# A minibinder against CRE-CLEC-178

The starting design is a 76-residue minibinder that lays its third strand alongside a strand of its target, the CRE-CLEC-178 protein from Rhabditida.

Starting design: QLKKLAPIIKPVGDDYYNIGWGVEGKEKLPYIVVPKKKLIKHLEIMLEDREGLSKEDIKKIKKNLKKIKKELEEEQ

Target, possibly a single domain of the protein: MWIPAENVCRSMGGHLASIKDESENLFVHKLRKKSNVWIGLNKLNDTFQVYKWSDGTEADYLNWDSSQPNEPEVDCAYMAFHQEQRGTWFDYGCREMLPQFFVCELPMP

The two are predicted to dock like this:
């Protein structure tokens, strides 16, 4: 679930990953390999239904998969694994049990 | 100027592991958080798909995989 995943990242001093450009998206895509992963993109509890990163920054760079977002009632997002896709995103329910993997953005030690 | 550091594979609480790299000159870095129950499979996938991994990365991943598998076999 997205909220527990964000809380794990926060417990380590960070957030679910904010992806600010194509280079960062590619790095996350290579890091996660064949796993679907939660990312910090969400519109959870947003009155205007505007996507933002969980660290509070605006989502200027977007890499939605073709035809996404397509579920107006869901408020979270994950980076999907597809054979022909390179780290594109899908909108998804924040309370879904899957994916079980997620990417945090953490400060360097 | 940017230089990738050695990979980090470390536990997070009782249920997760962090996997990622530091990059010289960056203040915040992405880490994949992997459920403990899925760790072996994820590490094996990393060894199968080596895009972006150095020989040093592969060596460290193999070392951790061997250690984790040994710990599970001991069942104590």
């Amino acid at each position: 679930m997205w909220i527990p995943a964000e809380n794990v990242c926060r417990s380590m001093g960070g957030h679910l990953a904010s992806i600010k450009d194509e280079s960062e998206n590619l790095f996350v895509h290579k890091l996660r390999k064949k796993s679907n992963v939660w990312i910090g993109l969400n519109k959870l509890n947003d009155t205007f239904q505007v996507y933002k990163w969980s660290d509070g920054t605006e989502a200027d760079y977007l890499n939605w998969d073709s035809s996404q977002p397509n579920e107006p009632e869901v408020d979270c997002a994950y980076m999907a694994f597809h054979q022909e896709q390179r780290g594109t995103w899908f909108d998804y329910g924040c309370r879904e049990m899957l994916p079980q993997f997620f990417v945090c953005e953490l400060p360097m030690p | 100027q940017l230089k990738k550091l050695a990979p980090i594979i470390k536990p997070v609480g009782d249920d997760y592991y962090n996997i990622g790299w530091g990059v010289e000159g960056k203040e915040k870095l992405p880490y994949i958080v992997v459920p403990k129950k899925k760790l072996i499979k994820h590490l094996e996938i990393m060894l199968e798909d080596r895009e972006g991994l150095s020989k040093e990365d592969i060596k460290k991943i193999k070392k951790n995989l061997k250690k984790i598998k040994k710990e599970l076999e001991e069942e104590q």

Binder Leu29, Tyr31 and Val33 form backbone hydrogen bonds with target Leu106, Cys104 and Phe102, respectively. Binder Val12 and Tyr16 rest against a target helix, while the binder's first helix lies over target Arg32, Lys33, Lys34 and Phe101.

All structures and outcomes here are computed, not measured by experiment. Each candidate is made from the best design so far, and edited residues always belong to the binder.

## Candidate 1

Problem: Do leucine in place of Val12, valine in place of Pro35 and aspartate in place of Glu48 compromise recognition of the target?

Solution: Yes, predicted recognition is severely compromised. Val12 touched target Met12, Pro35 touched target Gln100 and Phe101, and Glu48 had no lasting partner. The variant cannot be placed reliably, and no single edit can be blamed.

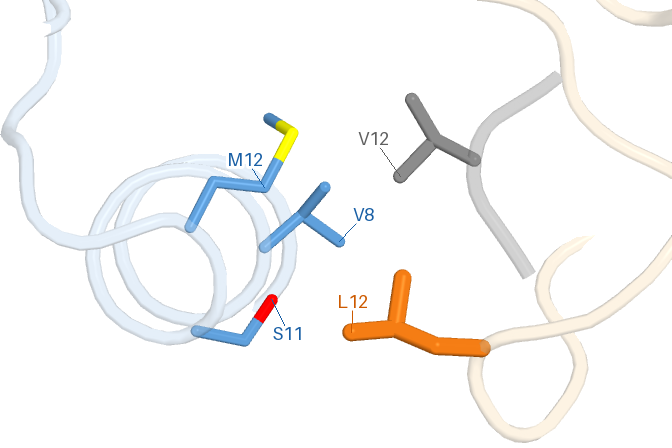
Leucine (orange) in place of Val12 (gray), overlaid on the earlier pose, with target Val8, Ser11 and Met12 (blue). Throughout, dashed lines are the polar contacts of just the one model drawn; the discussion ignores those that don't recur across predictions.

## Candidate 2

Problem: Predict the consequence of methionine in place of Gly22 for target engagement.

Solution: Stronger engagement is predicted. This loop glycine only grazed target Met108, whereas methionine reaches target Pro109, probably adding useful nonpolar contact. Elsewhere, binder Asp49 gains a salt bridge to target Lys33. The edit is carried forward.

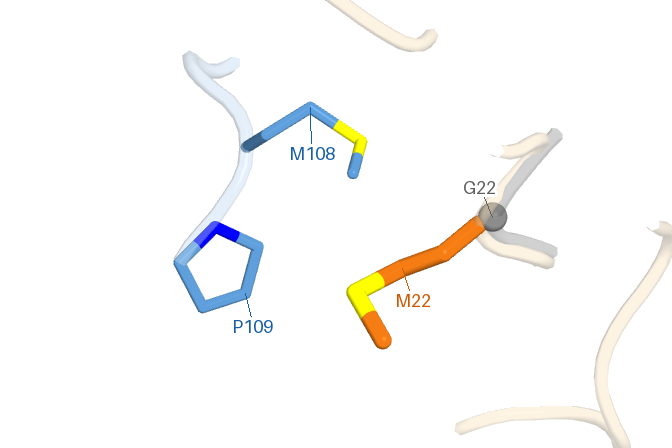
Methionine in place of Gly22, with target Met108 and Pro109.

## Candidate 3

Problem: Would dropping the candidate with arginine in place of Lys28, proline in place of Leu29 and glutamate in place of Lys38 mean missing a better binder?

Solution: No, predicted binding declines sharply. The original residues met target Glu105, Leu106 and Phe101, respectively, and now no dependable complex emerges. Proline is a suspect because it disrupts strand pairing, but this candidate does not isolate it.

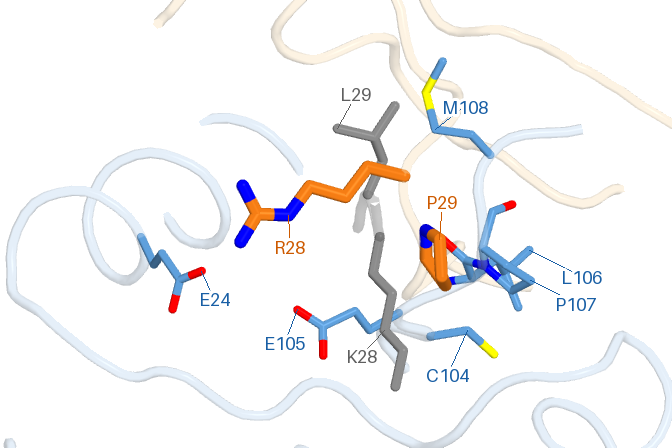
Arginine in place of Lys28 and proline in place of Leu29, overlaid on the earlier pose, with target Glu105 and Leu106.

## Candidate 4

Problem: Tag the variant with proline in place of Leu29 as better, worse or tied.

Solution: Far worse, by prediction. Leu29 paired with the backbone of target Leu106 and leaned on target Met108; proline alone is enough to leave the docking uncertain. It lacks an amide hydrogen and restricts the backbone, so it probably breaks the pairing.

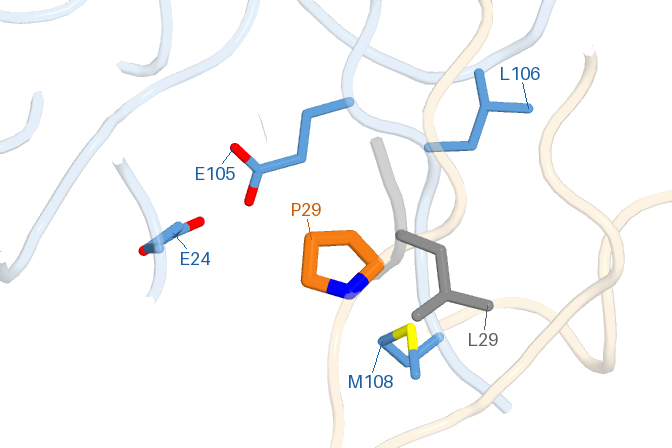
Proline in place of Leu29, with target Glu105, Leu106 and Met108.

## Candidate 5

Problem: Do alanine in place of Val33, tyrosine in place of Met46 and glutamate in place of Asp49 compromise recognition?

Solution: Yes, modelled recognition suffers greatly. Val33 lay against target Phe102 and Cys104, while both helix residues engaged target Lys33. Alanine may leave the strand underpacked, but without a trustworthy structure or separate edits, the cause stays open.

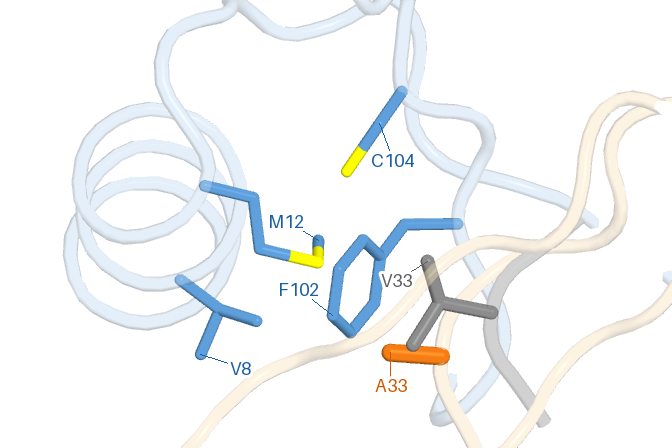
Alanine in place of Val33, overlaid on the earlier pose, with target Phe102 and Cys104.

## Candidate 6

Problem: Predict how serine in place of Met22, isoleucine in place of Val23 and proline in place of Tyr31 affect engagement.

Solution: Much weaker engagement is expected, with no reliable placement. Met22 touched target Pro109, Val23 skimmed target Met108, and Tyr31 paired with target Cys104. Another proline in the paired stretch could explain this, though losing methionine may contribute.

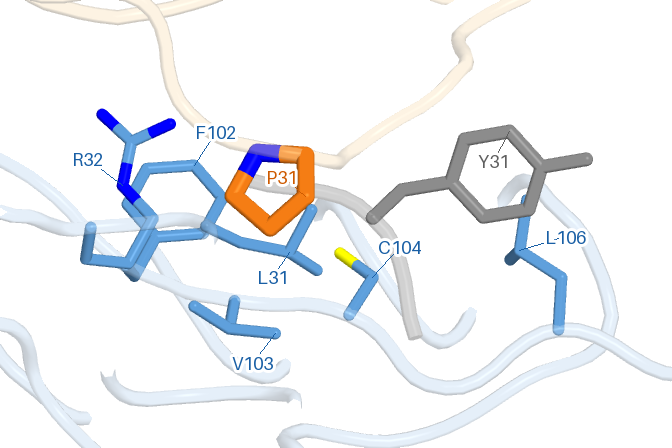
Proline in place of Tyr31, with target Cys104 and Leu106.

## Candidate 7

Problem: Would leaving arginine in place of Lys28 off the panel mean missing a better binder?

Solution: No, it is predicted to bind about the same. Arginine preserves this strand position's positive charge and its contact with target Glu105. It adds a salt bridge to target Asp55 without evident benefit, so lysine stays.

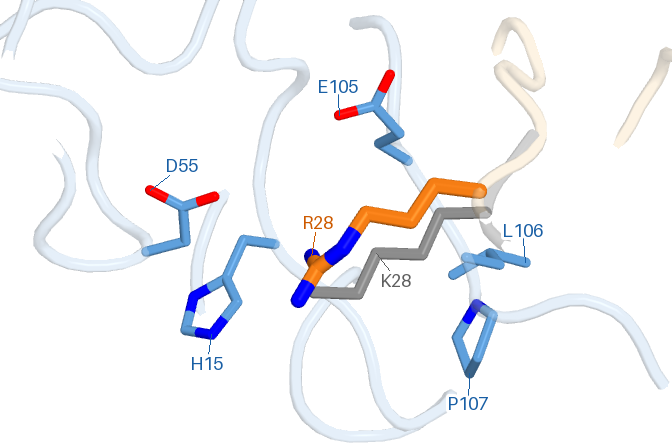
Arginine in place of Lys28, with target Asp55 and Glu105.

## Candidate 8

Problem: Is the variant with methionine in place of Pro35 better, worse or tied?

Solution: It is computed to be far worse. Pro35 ends the third strand against target Gln100 and Phe101, and with methionine no convincing fit is found. The compact, rigid ring may set a shape that a flexible side chain cannot hold.

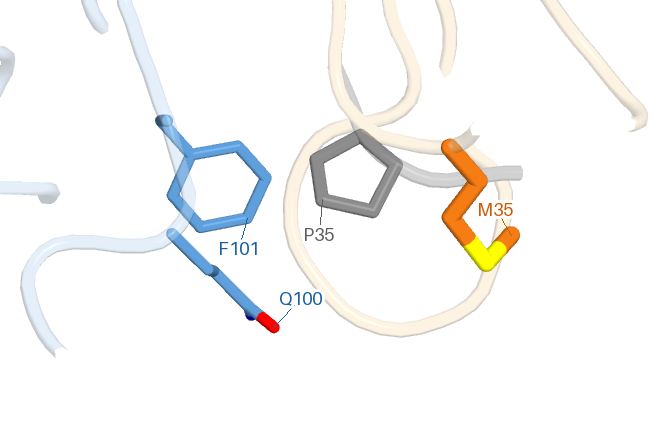
Methionine in place of Pro35, with target Gln100 and Phe101.

## Candidate 9

Problem: Do histidine in place of Tyr31, glutamate in place of Lys38 and glutamate in place of Ile45 compromise recognition?

Solution: No, predicted recognition improves. His31 retains tyrosine's contacts with target Cys104 and Leu106, and Glu38 still touches target Phe101. Ile45 lay against target Lys33 and Lys34; Glu45 keeps the latter and forms a salt bridge with target Arg32, which also gains a hydrogen bond with binder His42. An acidic helix plausibly suits this basic loop, though the edits cannot be credited separately. All three are carried forward.

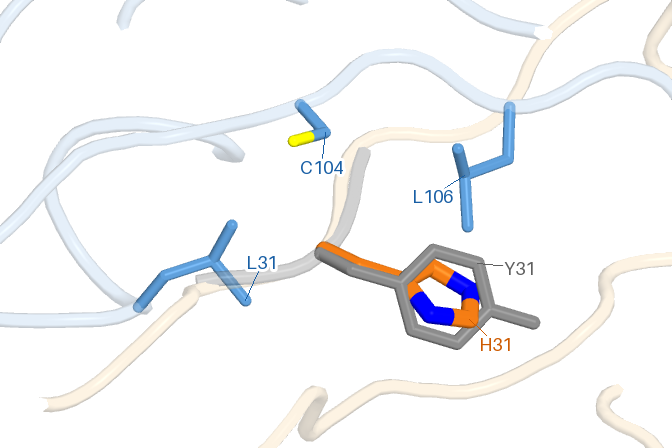
Histidine in place of Tyr31, with target Leu31, Cys104 and Leu106.

## Candidate 10

Problem: Predict the consequence for engagement of arginine in place of Lys28 in this updated design.

Solution: Weaker engagement is predicted. Lys28 by now forms its own salt bridge with target Asp55, and arginine bridges to target Glu105 instead. Binder His42 and Glu45 also lose their polar links to target Arg32, which may explain why a formerly neutral edit now hurts.

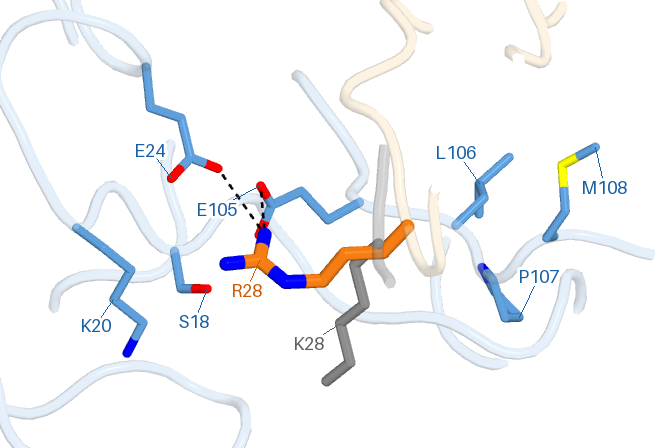
Arginine in place of Lys28, with target Glu24 and Glu105.

## Candidate 11

Problem: Would discarding glutamate in place of Pro35 mean overlooking a better binder?

Solution: No, expected binding falls steeply, and no credible arrangement replaces proline's fit against target Gln100 and Phe101. Since nonpolar methionine also failed, losing the ring is a likelier cause than adding charge.

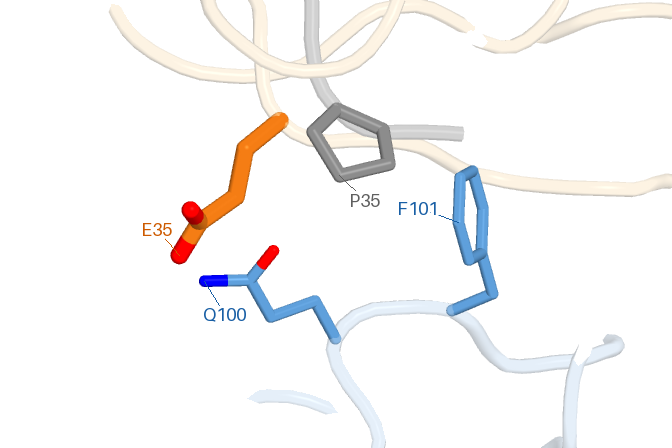
Glutamate in place of Pro35, with target Gln100 and Phe101.

## Candidate 12

Problem: Tag as better, worse or tied the variant with phenylalanine in place of Asn18, tryptophan in place of Lys26 and isoleucine in place of Pro35.

Solution: Far worse in the prediction, with the complex unresolved. Asn18 had touched target Met12, and Lys26 had only brushed target Met108. Removing proline from beside target Phe101 could account for the result, leaving the aromatic edits' effects unknown.

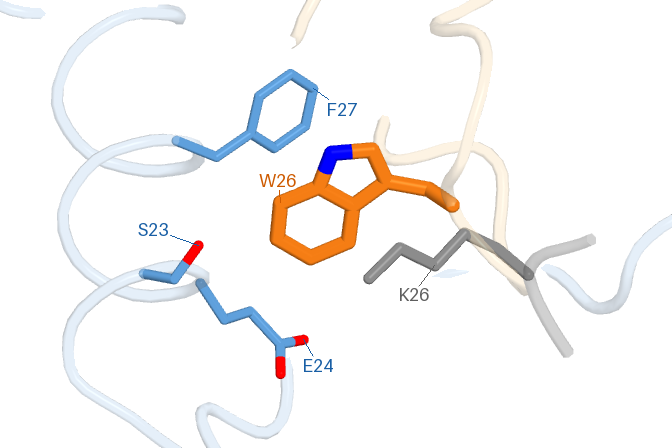
Tryptophan in place of Lys26, with target Ser23, Glu24 and Phe27.

## Candidate 13

Problem: Does valine in place of Tyr16 compromise recognition?

Solution: Yes, computed recognition is badly compromised. From the second strand, tyrosine spanned target Val8 and Phe102; with valine, the binder finds no clear position. Valine suits strands but is probably too short to cover this nonpolar patch.

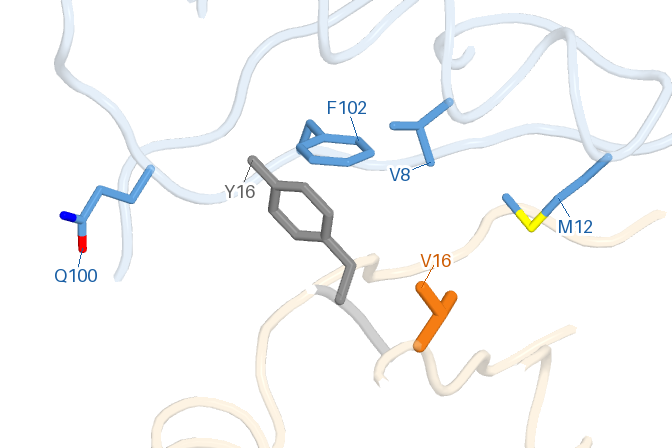
Valine in place of Tyr16, with target Val8 and Phe102.

## Candidate 14

Problem: Predict what methionine in place of Ile32 does to engagement.

Solution: Much weaker engagement is expected. Isoleucine at this stage rests on target Arg32, and methionine additionally reaches target Leu31, Val37 and Phe101. However, binder Val12, Asn18 and His42 lose interactions with target Val8, Met12 and Arg32, respectively. The longer side chain may shift the binder, or isoleucine's branching may steady the strand.

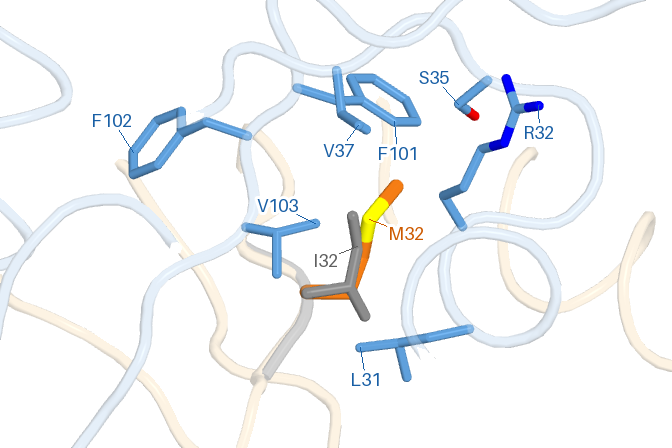
Methionine in place of Ile32, with target Leu31, Arg32, Val37 and Phe101.

## Candidate 15

Problem: Would dropping the candidate with arginine in place of Asn18, tyrosine in place of His31 and isoleucine in place of Val33 forfeit a better binder?

Solution: No, modelled binding declines greatly. Tyr31 and Ile33 preserve the strand contacts, but Arg18 only grazes target Met12, where asparagine rested. Binder Met22 also leaves target Met108 and Pro109. These flanking losses may matter, though which edit causes them is unclear.

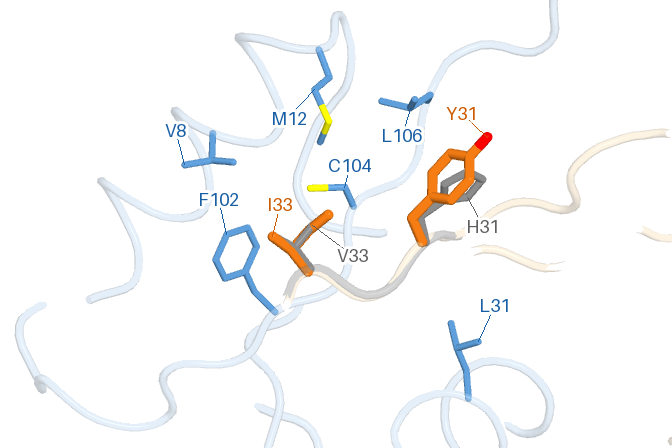
Isoleucine in place of Val33 and tyrosine in place of His31, with target Phe102, Cys104 and Leu106.

## Candidate 16

Problem: Label the variant with alanine in place of Glu24 better, worse or tied.

Solution: Worse, as predicted by the computation. This loop glutamate hardly met target Met108, and alanine has no stable partner, so local contacts explain little. Binder His42 and Glu45 lose their polar links to target Arg32, suggesting an indirect effect.

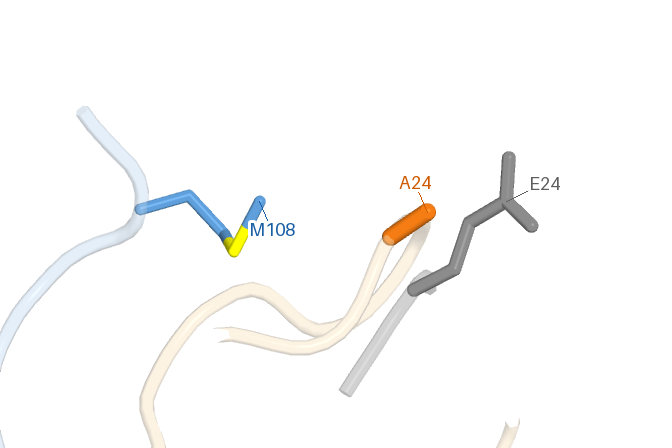
Alanine in place of Glu24, with target Met108.

## Candidate 17

Problem: Does histidine in place of Leu29 compromise recognition?

Solution: No, recognition is predicted to improve. Histidine keeps the backbone bond to target Leu106 and restores a contact with target Met108 that leucine had lost. Binder Met22 now reaches target Leu106 too. Unlike proline, histidine seems to add packing while preserving the pairing. The edit is carried forward.

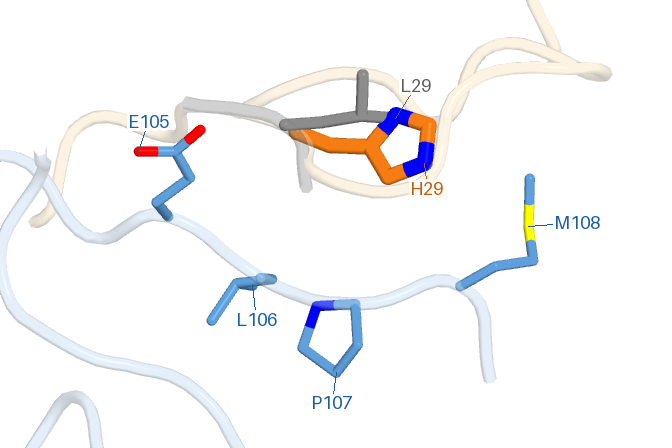
Histidine in place of Leu29, with target Leu106 and Met108.

## Candidate 18

Problem: Predict how isoleucine in place of Val12, phenylalanine in place of Val23 and arginine in place of His29 affect engagement.

Solution: Much weaker engagement is predicted. Ile12 keeps valine's contacts and Phe23 finds target Phe27, but Arg29 loses the backbone bond to target Leu106 and the contact with target Met108. The polar links to target Arg32 also disappear. Frayed strand pairing is a plausible cause, although no edit is isolated.

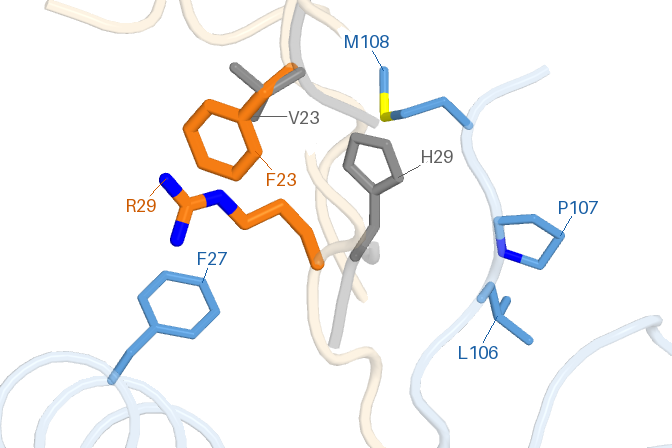
Arginine in place of His29 and phenylalanine in place of Val23, with target Phe27, Leu106 and Met108.

## Candidate 19

Problem: Would omitting tyrosine in place of Val34 mean missing a better binder?

Solution: No, predicted binding drops drastically. Valine sat against target Phe101 from the third strand, and the variant has no dependable bound structure. A bulky ring probably crowds a site suited to a small, branched side chain.

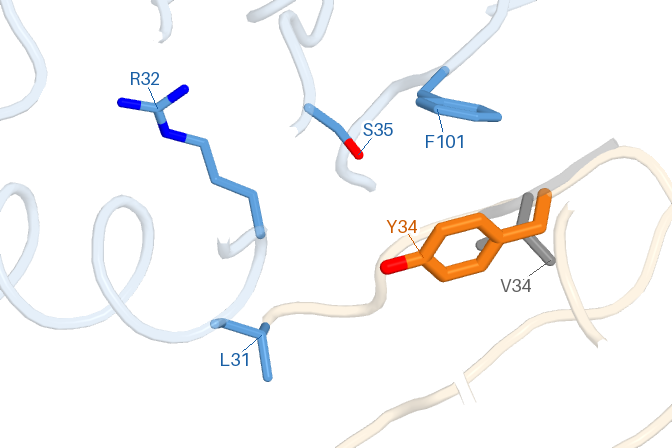
Tyrosine in place of Val34, with target Arg32 and Phe101.

## The resulting design

Candidate 17 is the best overall, with a confidently modelled interface and a far better predicted outcome than the start. It carries methionine in place of Gly22, histidine in place of both Leu29 and Tyr31, and glutamate in place of both Lys38 and Ile45.

Final sequence: QLKKLAPIIKPVGDDYYNIGWMVEGKEKHPHIVVPKKELIKHLEEMLEDREGLSKEDIKKIKKNLKKIKKELEEEQ

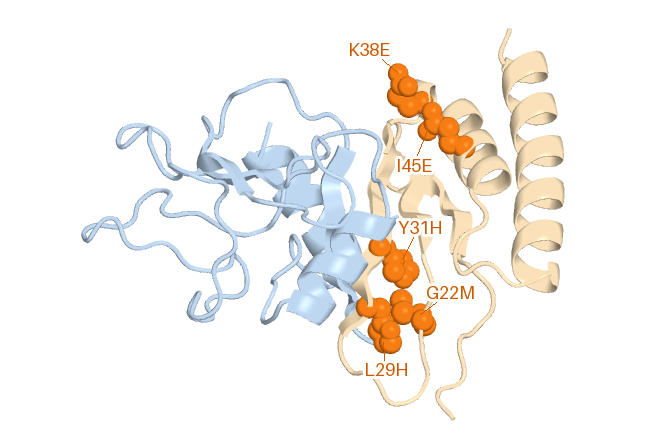
The whole final complex, with the target pale blue, the binder pale orange and side chains that differ from the start as orange spheres.

## What this target wants

The predictions favor a binder strand whose positions 29, 31 and 33 pair with target Leu106, Cys104 and Phe102. Histidine serves at the first two and valine at the third, supported by the branched Ile32 and Val34 and the rigid Pro35.

Around that strand, they favor a large aromatic residue at binder position 16 over target Val8 and Phe102, and methionine at position 22 against target Leu106, Met108 and Pro109. Binder Lys28 complements target Asp55. Binder His42 and Glu45 appear to suit target Arg32, although the glutamate was only tested alongside other edits.

They argue against proline within the paired stretch, replacing Pro35, shrinking Tyr16, lengthening Ile32 or enlarging Val34. Even arginine at position 28 or alanine at position 24 can carry a cost. Extra contacts at one position are no guarantee: the favored designs keep the strand paired and both of its flanks seated on the target.